# Fitting a Nanobody to a Staphylococcal Pathogenicity Island Protein

A surface that mixes oily and charged side chains poses a chemical problem: a binder gains by covering nonpolar groups, but pays for each polar group it strips of water and leaves without a partner. The target here, a pathogenicity island protein from *Staphylococcus*, presented such a mixture across its helices and strands.

Target sequence: MNQQKLEILTLISYQLRKSVNDQYESYEHTVTENGKETTYQVNREQHLEEVMKWATQQLKNNFEIGE

Starting nanobody: QVQLVESGGGLVQPGGSLRLSCVASGFNPLLRFFYQAGWFRQAPGKEREGLSRIVSYGGDTTSYSDSVKGRFTISRDNAKNTVYLQMNSLKPEDTAVYYCARTHDVFASLLNMDYWGQGTQVTVSS

Folding the sequences together gives this model.
């Protein structure tokens, strides 16, 4: 497995573990457009859904996992 | 243990420049390239202010607060595990303790960084 793929797996693992451990009622999410940040609040269900979507996309993009 | 150490602060005249460095150690080497890092400052009696962030997931995306946009530039050198803040056109109101912060959390905001440095003093005065 090349270095970049190993780092992506490590990042996915880190994010999944952190999401289980960080048990807050509200999470602050940020998007950046044209160098400007916009911050908004999400609840835990929304946060976990975004984490799972992100993780699935990383697996798809970096490991050629088809659908 | 994860450590962030700032350096490069000091006394500078108005209009001058400084480059701050933030050296990271103790991080998982398999997370060297994928992180968020930010610079913050806090003057006596004021709340901590987020200045800039670099998000490094395959390419660098940067952002800046209005107070420093156009004057400050965040960058990184992953071979040295270092994040920089180039500060140009410094003003007396830039006088503060400057902190770097870092997280691997893809969803963290500027206010939710996991690891913080101890700070470096920047003083802009005649």
């Amino acid at each position: 497995m090349n270095q970049q793929k190993l780092e992506i797996l490590t990042l996915i693992s880190y994010q999944l573990r952190k999401s289980v451990n960080d048990q807050y009622e509200s999470y602050e999410h940020t998007v950046t457009e044209n160098g400007k940040e916009t911050t908004y609040q999400v609840n835990r269900e929304q946060h976990l859904e975004e984490v799972m979507k992100w993780a699935t996309q990383q697996l798809k993009n970096n490991f050629e996992i088809g659908e | 243990q994860v450590q962030l150490v700032e350096s490069g602060g000091g006394l500078v005249q108005p209009g001058g420049s400084l480059r701050l460095s933030c050296v990271a150690s103790g991080f998982n080497p398999l997370l060297r390239f994928f992180y968020q890092a930010g610079w913050f400052r806090q003057a006596p009696g004021k709340e901590r202010e987020g200045l800039s962030r670099i998000v490094s997931y395959g390419g660098d995306t940067t952002s800046y607060s209005d107070s420093v946009k156009g004057r400050f530039t965040i960058s990184r050198d992953n071979a040295k595990n270092t994040v920089y803040l180039q500060m140009n056109s410094l003003k007396p109101e830039d006088t503060a303790v400057y902190y770097c912060a870092r997280t691997h959390d893809v969803f963290a905001s500027l206010l939710n960084m996991d690891y913080w440095g101890q700070g470096t003093q920047v003083t802009v005065s005649s």

All structures were computed, and the binding effects estimated from them have not been tested by experiment. Each mutant was built from, and compared with, the best design so far, called the parent sequence. Residues are numbered sequentially along each chain, without an antibody numbering scheme.

## Contacts with the target's glutamates

Changing leucine 110 to asparagine, in the binding loop CDR3, left computed binding about the same. The leucine had rested against target Glu37, which the asparagine only grazed. That contact apparently mattered little, and the parent sequence was retained.

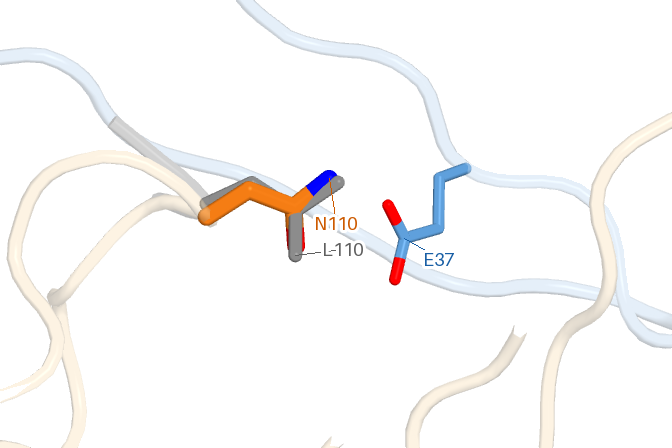
Leucine 110 to asparagine beside target Glu37, with the old side chain gray, the new one orange and the target residue blue. Only one of the repeated predictions is pictured each time, with dashes for its possible hydrogen bonds; only those that persist from model to model count as bonds in the text.

In CDR1, phenylalanine 33 to glycine came out ahead in the prediction and was carried forward. The ring had lain against target Glu7, whereas glycine made no lasting contact. Losing a contact does not itself explain a gain, though a nonpolar ring may have been a poor neighbor for a carboxylate.

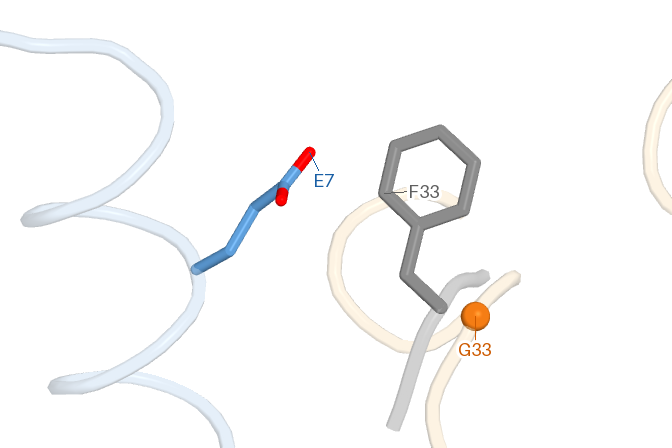
Phenylalanine 33 to glycine beside target Glu7.

## CDR3 against the helices

With phenylalanine 107 to histidine, computed binding went down sharply. The phenyl ring had nestled among target Gln15, His29, His47, Glu50, Val51 and Trp54, but the mutant could not be placed reliably. Histidine's smaller, more polar ring probably suited this pocket poorly.

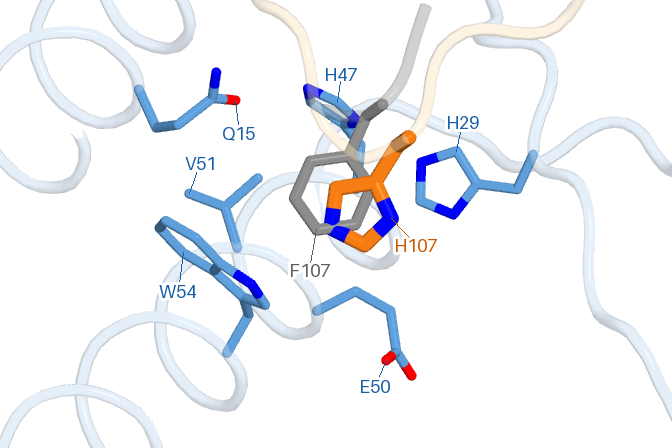
Phenylalanine 107 to histidine, with target Gln15, His29, His47, Glu50, Val51 and Trp54.

Aspartate 105 to tyrosine was predicted to diminish binding. The aspartate, although near the like charge of target Asp22, had formed a hydrogen bond to Gln15 and a salt bridge to Lys18. Tyrosine lay against target Gln15, Lys18 and His47 and hydrogen-bonded to Ser19 and His47. These contacts may not have repaid the combined cost of losing the salt bridge and accommodating a hydroxyl.

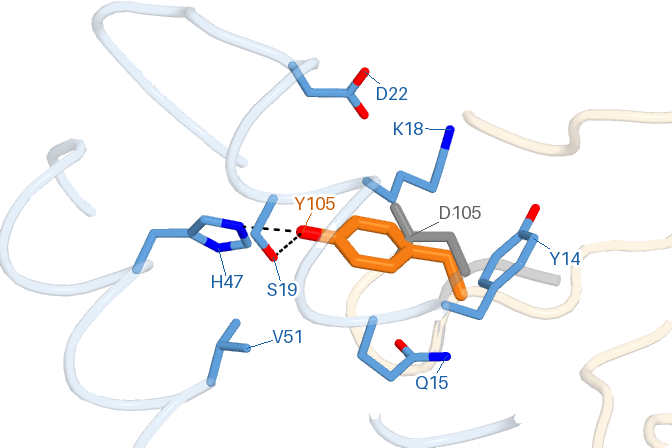
Aspartate 105 to tyrosine among target Gln15, Lys18, Ser19, Asp22 and His47.

The mutation of phenylalanine 107 to tyrosine came out far behind in the prediction. The ring kept all its target neighbors except Gln15 and added a hydrogen bond to the Glu50 backbone, while binder Asp105 lost its salt bridge. Making room for the hydroxyl may have shifted the loop unfavorably.

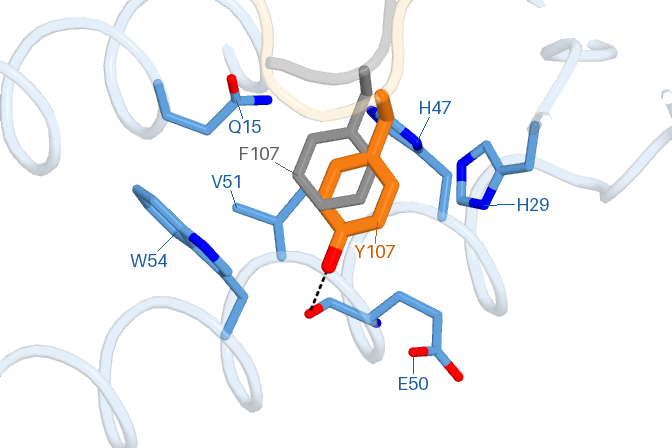
Phenylalanine 107 to tyrosine, with target His29, His47, Glu50, Val51 and Trp54.

Changing phenylalanine 107 to threonine was predicted to diminish binding greatly. No dependable arrangement of the complex emerged. A short, polar side chain presumably could not fill the space that the ring had occupied beside target Val51 and Trp54.

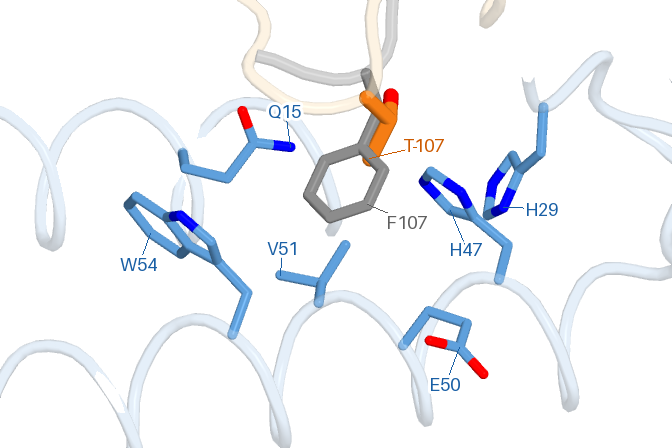
Phenylalanine 107 to threonine, with target His29, His47, Glu50, Val51 and Trp54.

For histidine 104 to phenylalanine, computed binding went down. Both rings leaned on target Tyr14. Elsewhere, binder Leu31 lost touch with Tyr14 and binder Tyr57 met target Leu11, an exchange that did not clearly account for the decline.

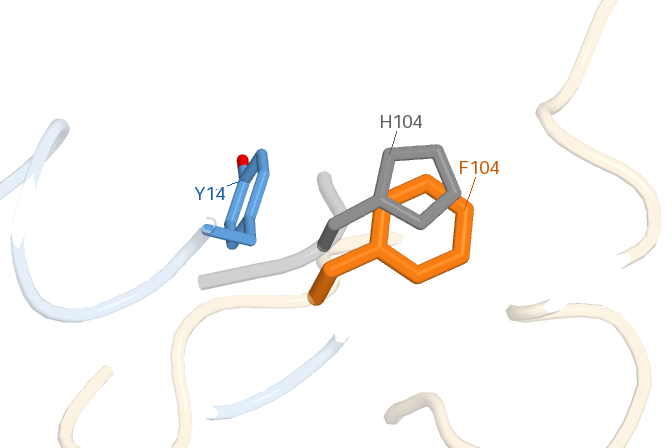
Histidine 104 to phenylalanine beside target Tyr14.

Aspartate 105 to asparagine came out behind in the prediction. The amide preserved the hydrogen bond to target Gln15 and still touched Lys18, but could form no salt bridge. It seemingly gave up that attraction for too little in return, even though binder Asn112 gained a hydrogen bond to target Glu28.

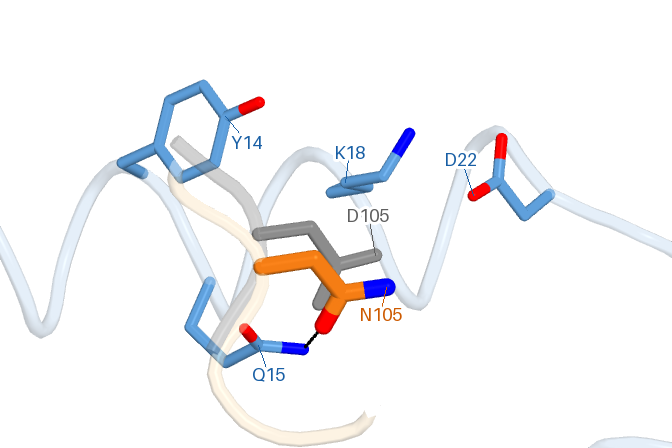
Aspartate 105 to asparagine, with target Tyr14, Gln15, Lys18 and Asp22.

Mutating aspartate 105 to phenylalanine was predicted to boost binding, and Phe105 joined Gly33 in the parent sequence. The aspartate's salt bridge and hydrogen bond gave way to a ring set against target Lys18, His29 and His47. The loop's other contacts shifted too: binder His104 and Phe107 gained backbone hydrogen bonds to target Gln15 and Thr30, respectively, while Phe107 left Gln15 and His47, and binder Ser109 lost its bond to target Glu28. Phenylalanine plausibly supplied packing that asparagine could not, without tyrosine's hydroxyl to satisfy.

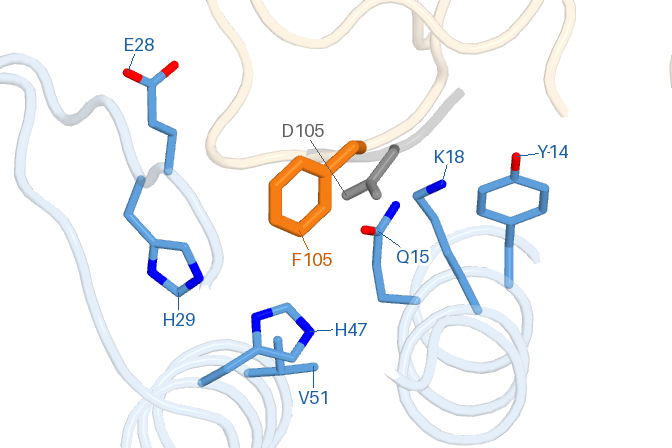
Aspartate 105 to phenylalanine among target Gln15, Lys18, His29 and His47.

Valine 106 to aspartate sent computed binding steeply down. Valine had touched target Leu11, Gln15 and Trp54, with a backbone hydrogen bond to Gln15, whereas the mutant had no trustworthy placement. Burying a charge against leucine and tryptophan was the likely penalty.

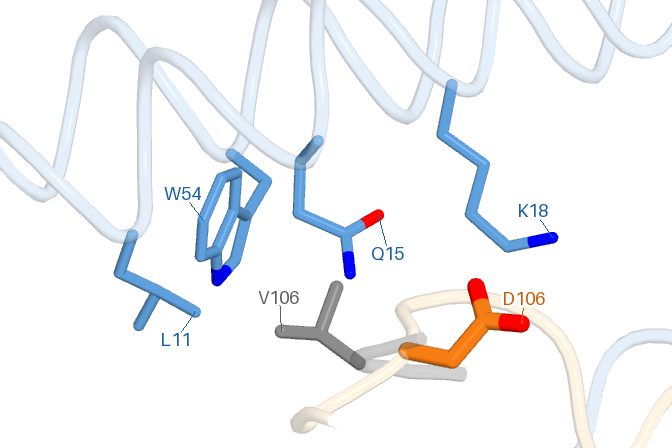
Valine 106 to aspartate, with target Leu11, Gln15, Lys18 and Trp54.

The phenylalanine 107 to serine mutant fell far behind in the prediction. In the parent sequence, the ring now contacted target His29, Val31, Glu50, Val51 and Trp54; with serine, the nanobody's position became uncertain. As with threonine, the loss of nonpolar bulk was probably responsible.

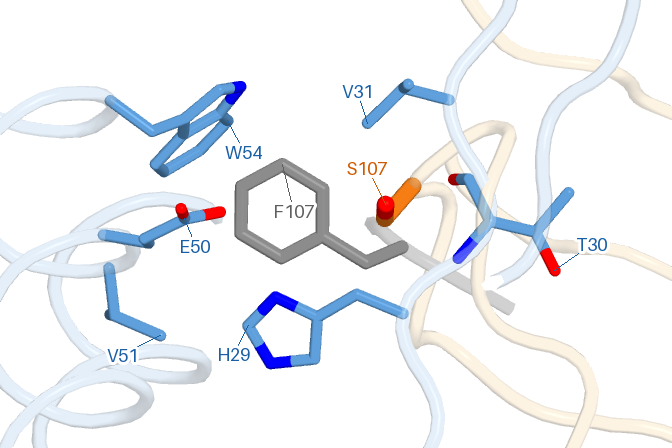
Phenylalanine 107 to serine, overlaid on the parent's pose, with target His29, Thr30, Val31, Glu50, Val51 and Trp54.

## CDR3 along the strands

Serine 109 to alanine was predicted to diminish binding severely. Serine had touched target Thr30, while alanine lay against Glu28. Despite some new contacts outside CDR3, binder Phe105 lost target His29, and binder Phe107 lost both target Val31 and its backbone bond to Thr30. The serine may therefore have helped hold the loop against the strand.

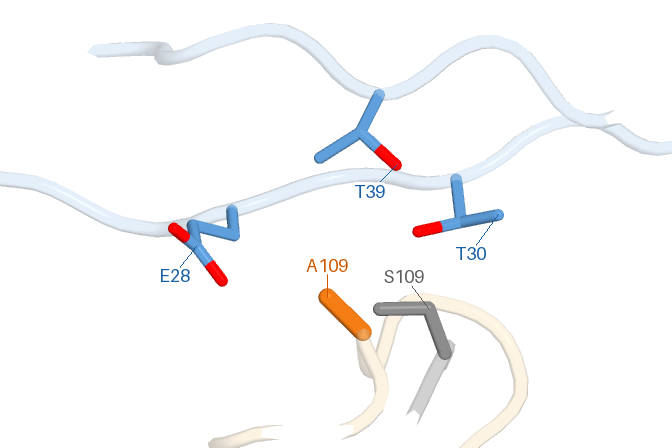
Serine 109 to alanine, with target Glu28, Thr30 and Thr39.

On changing leucine 111 to asparagine, computed binding went up, and this mutant became the parent sequence. Leucine had merely rested against target Glu28. Asparagine kept the contact and added a hydrogen bond, which likely made it a better partner for the acidic residue.

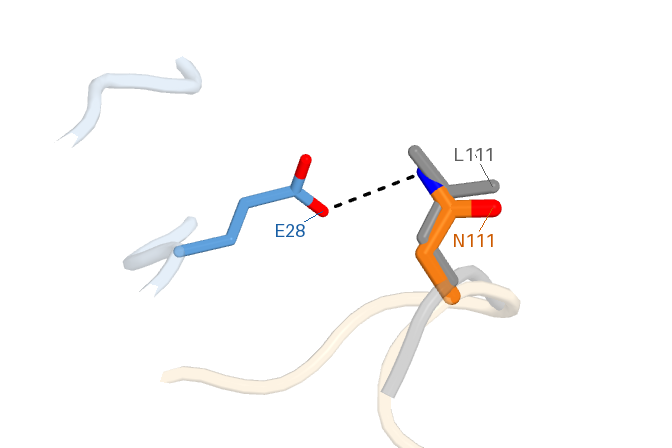
Leucine 111 to asparagine beside target Glu28.

## The helical face from Thr10 to Lys18

Asparagine 28 to glycine, in the binder's CDR1, came out far behind in the prediction. The asparagine had only brushed target Thr10, and glycine held no stable contact. However, binder Leu31 and Tyr115 lost their contacts with target Tyr14, and binder Ser109 left target Thr30, although binder Asp114 gained a bond to Tyr14. The effect was probably indirect, perhaps through a loosened CDR1.

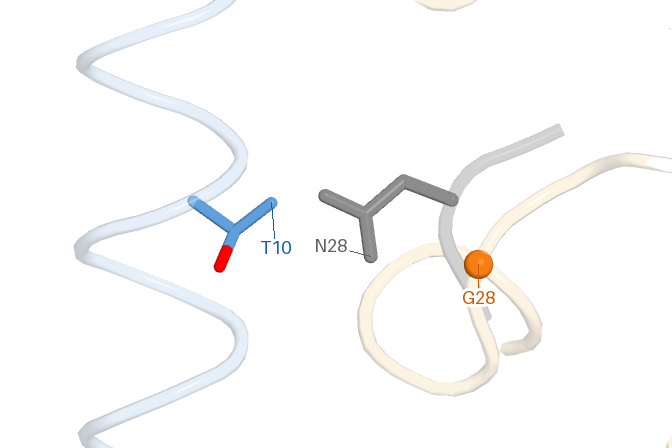
Asparagine 28 to glycine beside target Thr10.

In CDR3, aspartate 114 to tyrosine brought computed binding far down. A salt bridge with target Lys18 was reduced to a glancing touch, and neighboring binder Tyr115 lost its hydrogen bond to target Tyr14. Unlike the phenylalanine at 105, this ring apparently found no packing to replace the charge pair.

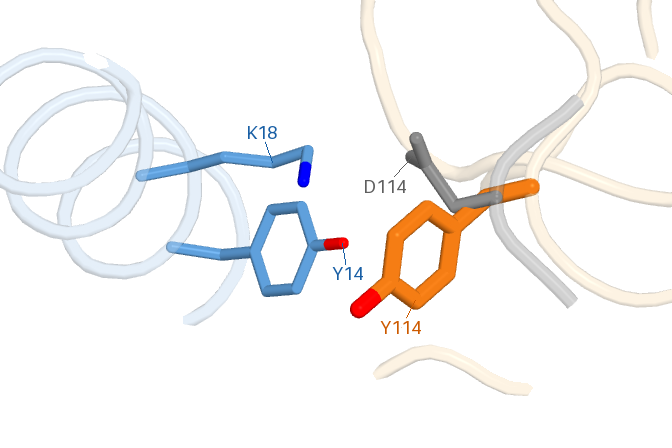
Aspartate 114 to tyrosine, with target Tyr14 and Lys18.

Aspartate 114 to glutamate came out roughly level in the prediction, so aspartate stayed. The longer side chain kept the salt bridge to target Lys18, lay against Lys18 and Tyr14, and hydrogen-bonded to Tyr14. Negative charge seemed to matter more here than length or extra contacts.

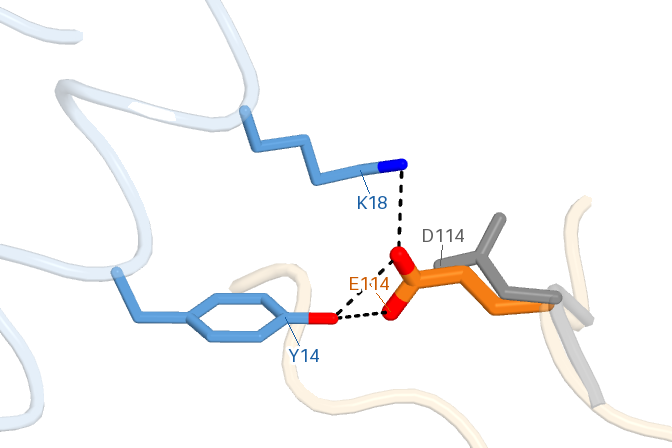
Aspartate 114 to glutamate, with target Tyr14 and Lys18.

## The whole interface

The best design of the series combined phenylalanine 33 to glycine, aspartate 105 to phenylalanine and leucine 111 to asparagine. It came out far ahead of the starting nanobody in the prediction, and its interface was modeled with confidence.

Final nanobody: QVQLVESGGGLVQPGGSLRLSCVASGFNPLLRGFYQAGWFRQAPGKEREGLSRIVSYGGDTTSYSDSVKGRFTISRDNAKNTVYLQMNSLKPEDTAVYYCARTHFVFASLNNMDYWGQGTQVTVSS

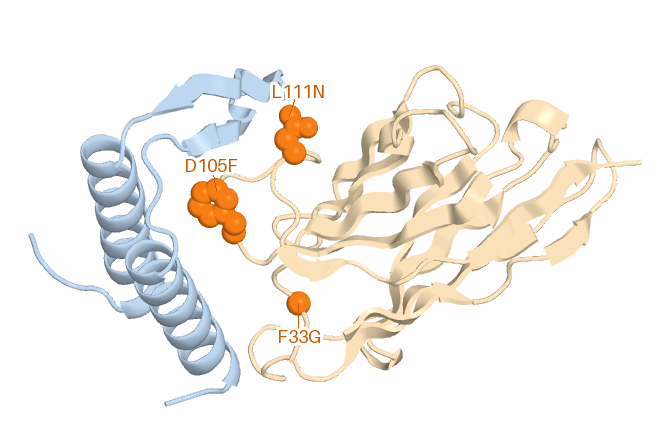
The final complex, with the target pale blue, the binder pale orange and the side chains that differ from the start as orange spheres.

The predictions favored a nonpolar center in CDR3: Phe105 against target Lys18, His29 and His47, Val106 against Leu11 and Trp54, and Phe107 in the pocket beside Val51 and Trp54. Around it, they favored polar binder residues: histidine at 104, serine at 109, asparagine at 111 to pair with target Glu28, and either acidic residue at 114 to pair with target Lys18. In CDR1, Leu30, Leu31 and Phe34 covered the helix but were never varied, while asparagine was preferred at 28 and glycine at 33. Position 110 accepted leucine or asparagine.

The changes to avoid, by these predictions, were a smaller or more polar residue at 107, even tyrosine; a negative charge at 106; tyrosine or asparagine at 105; and loss of the charge at 114. They also argued against trimming binder Asn28 or Ser109, which touched the target only modestly but appeared to support the contacts of other residues.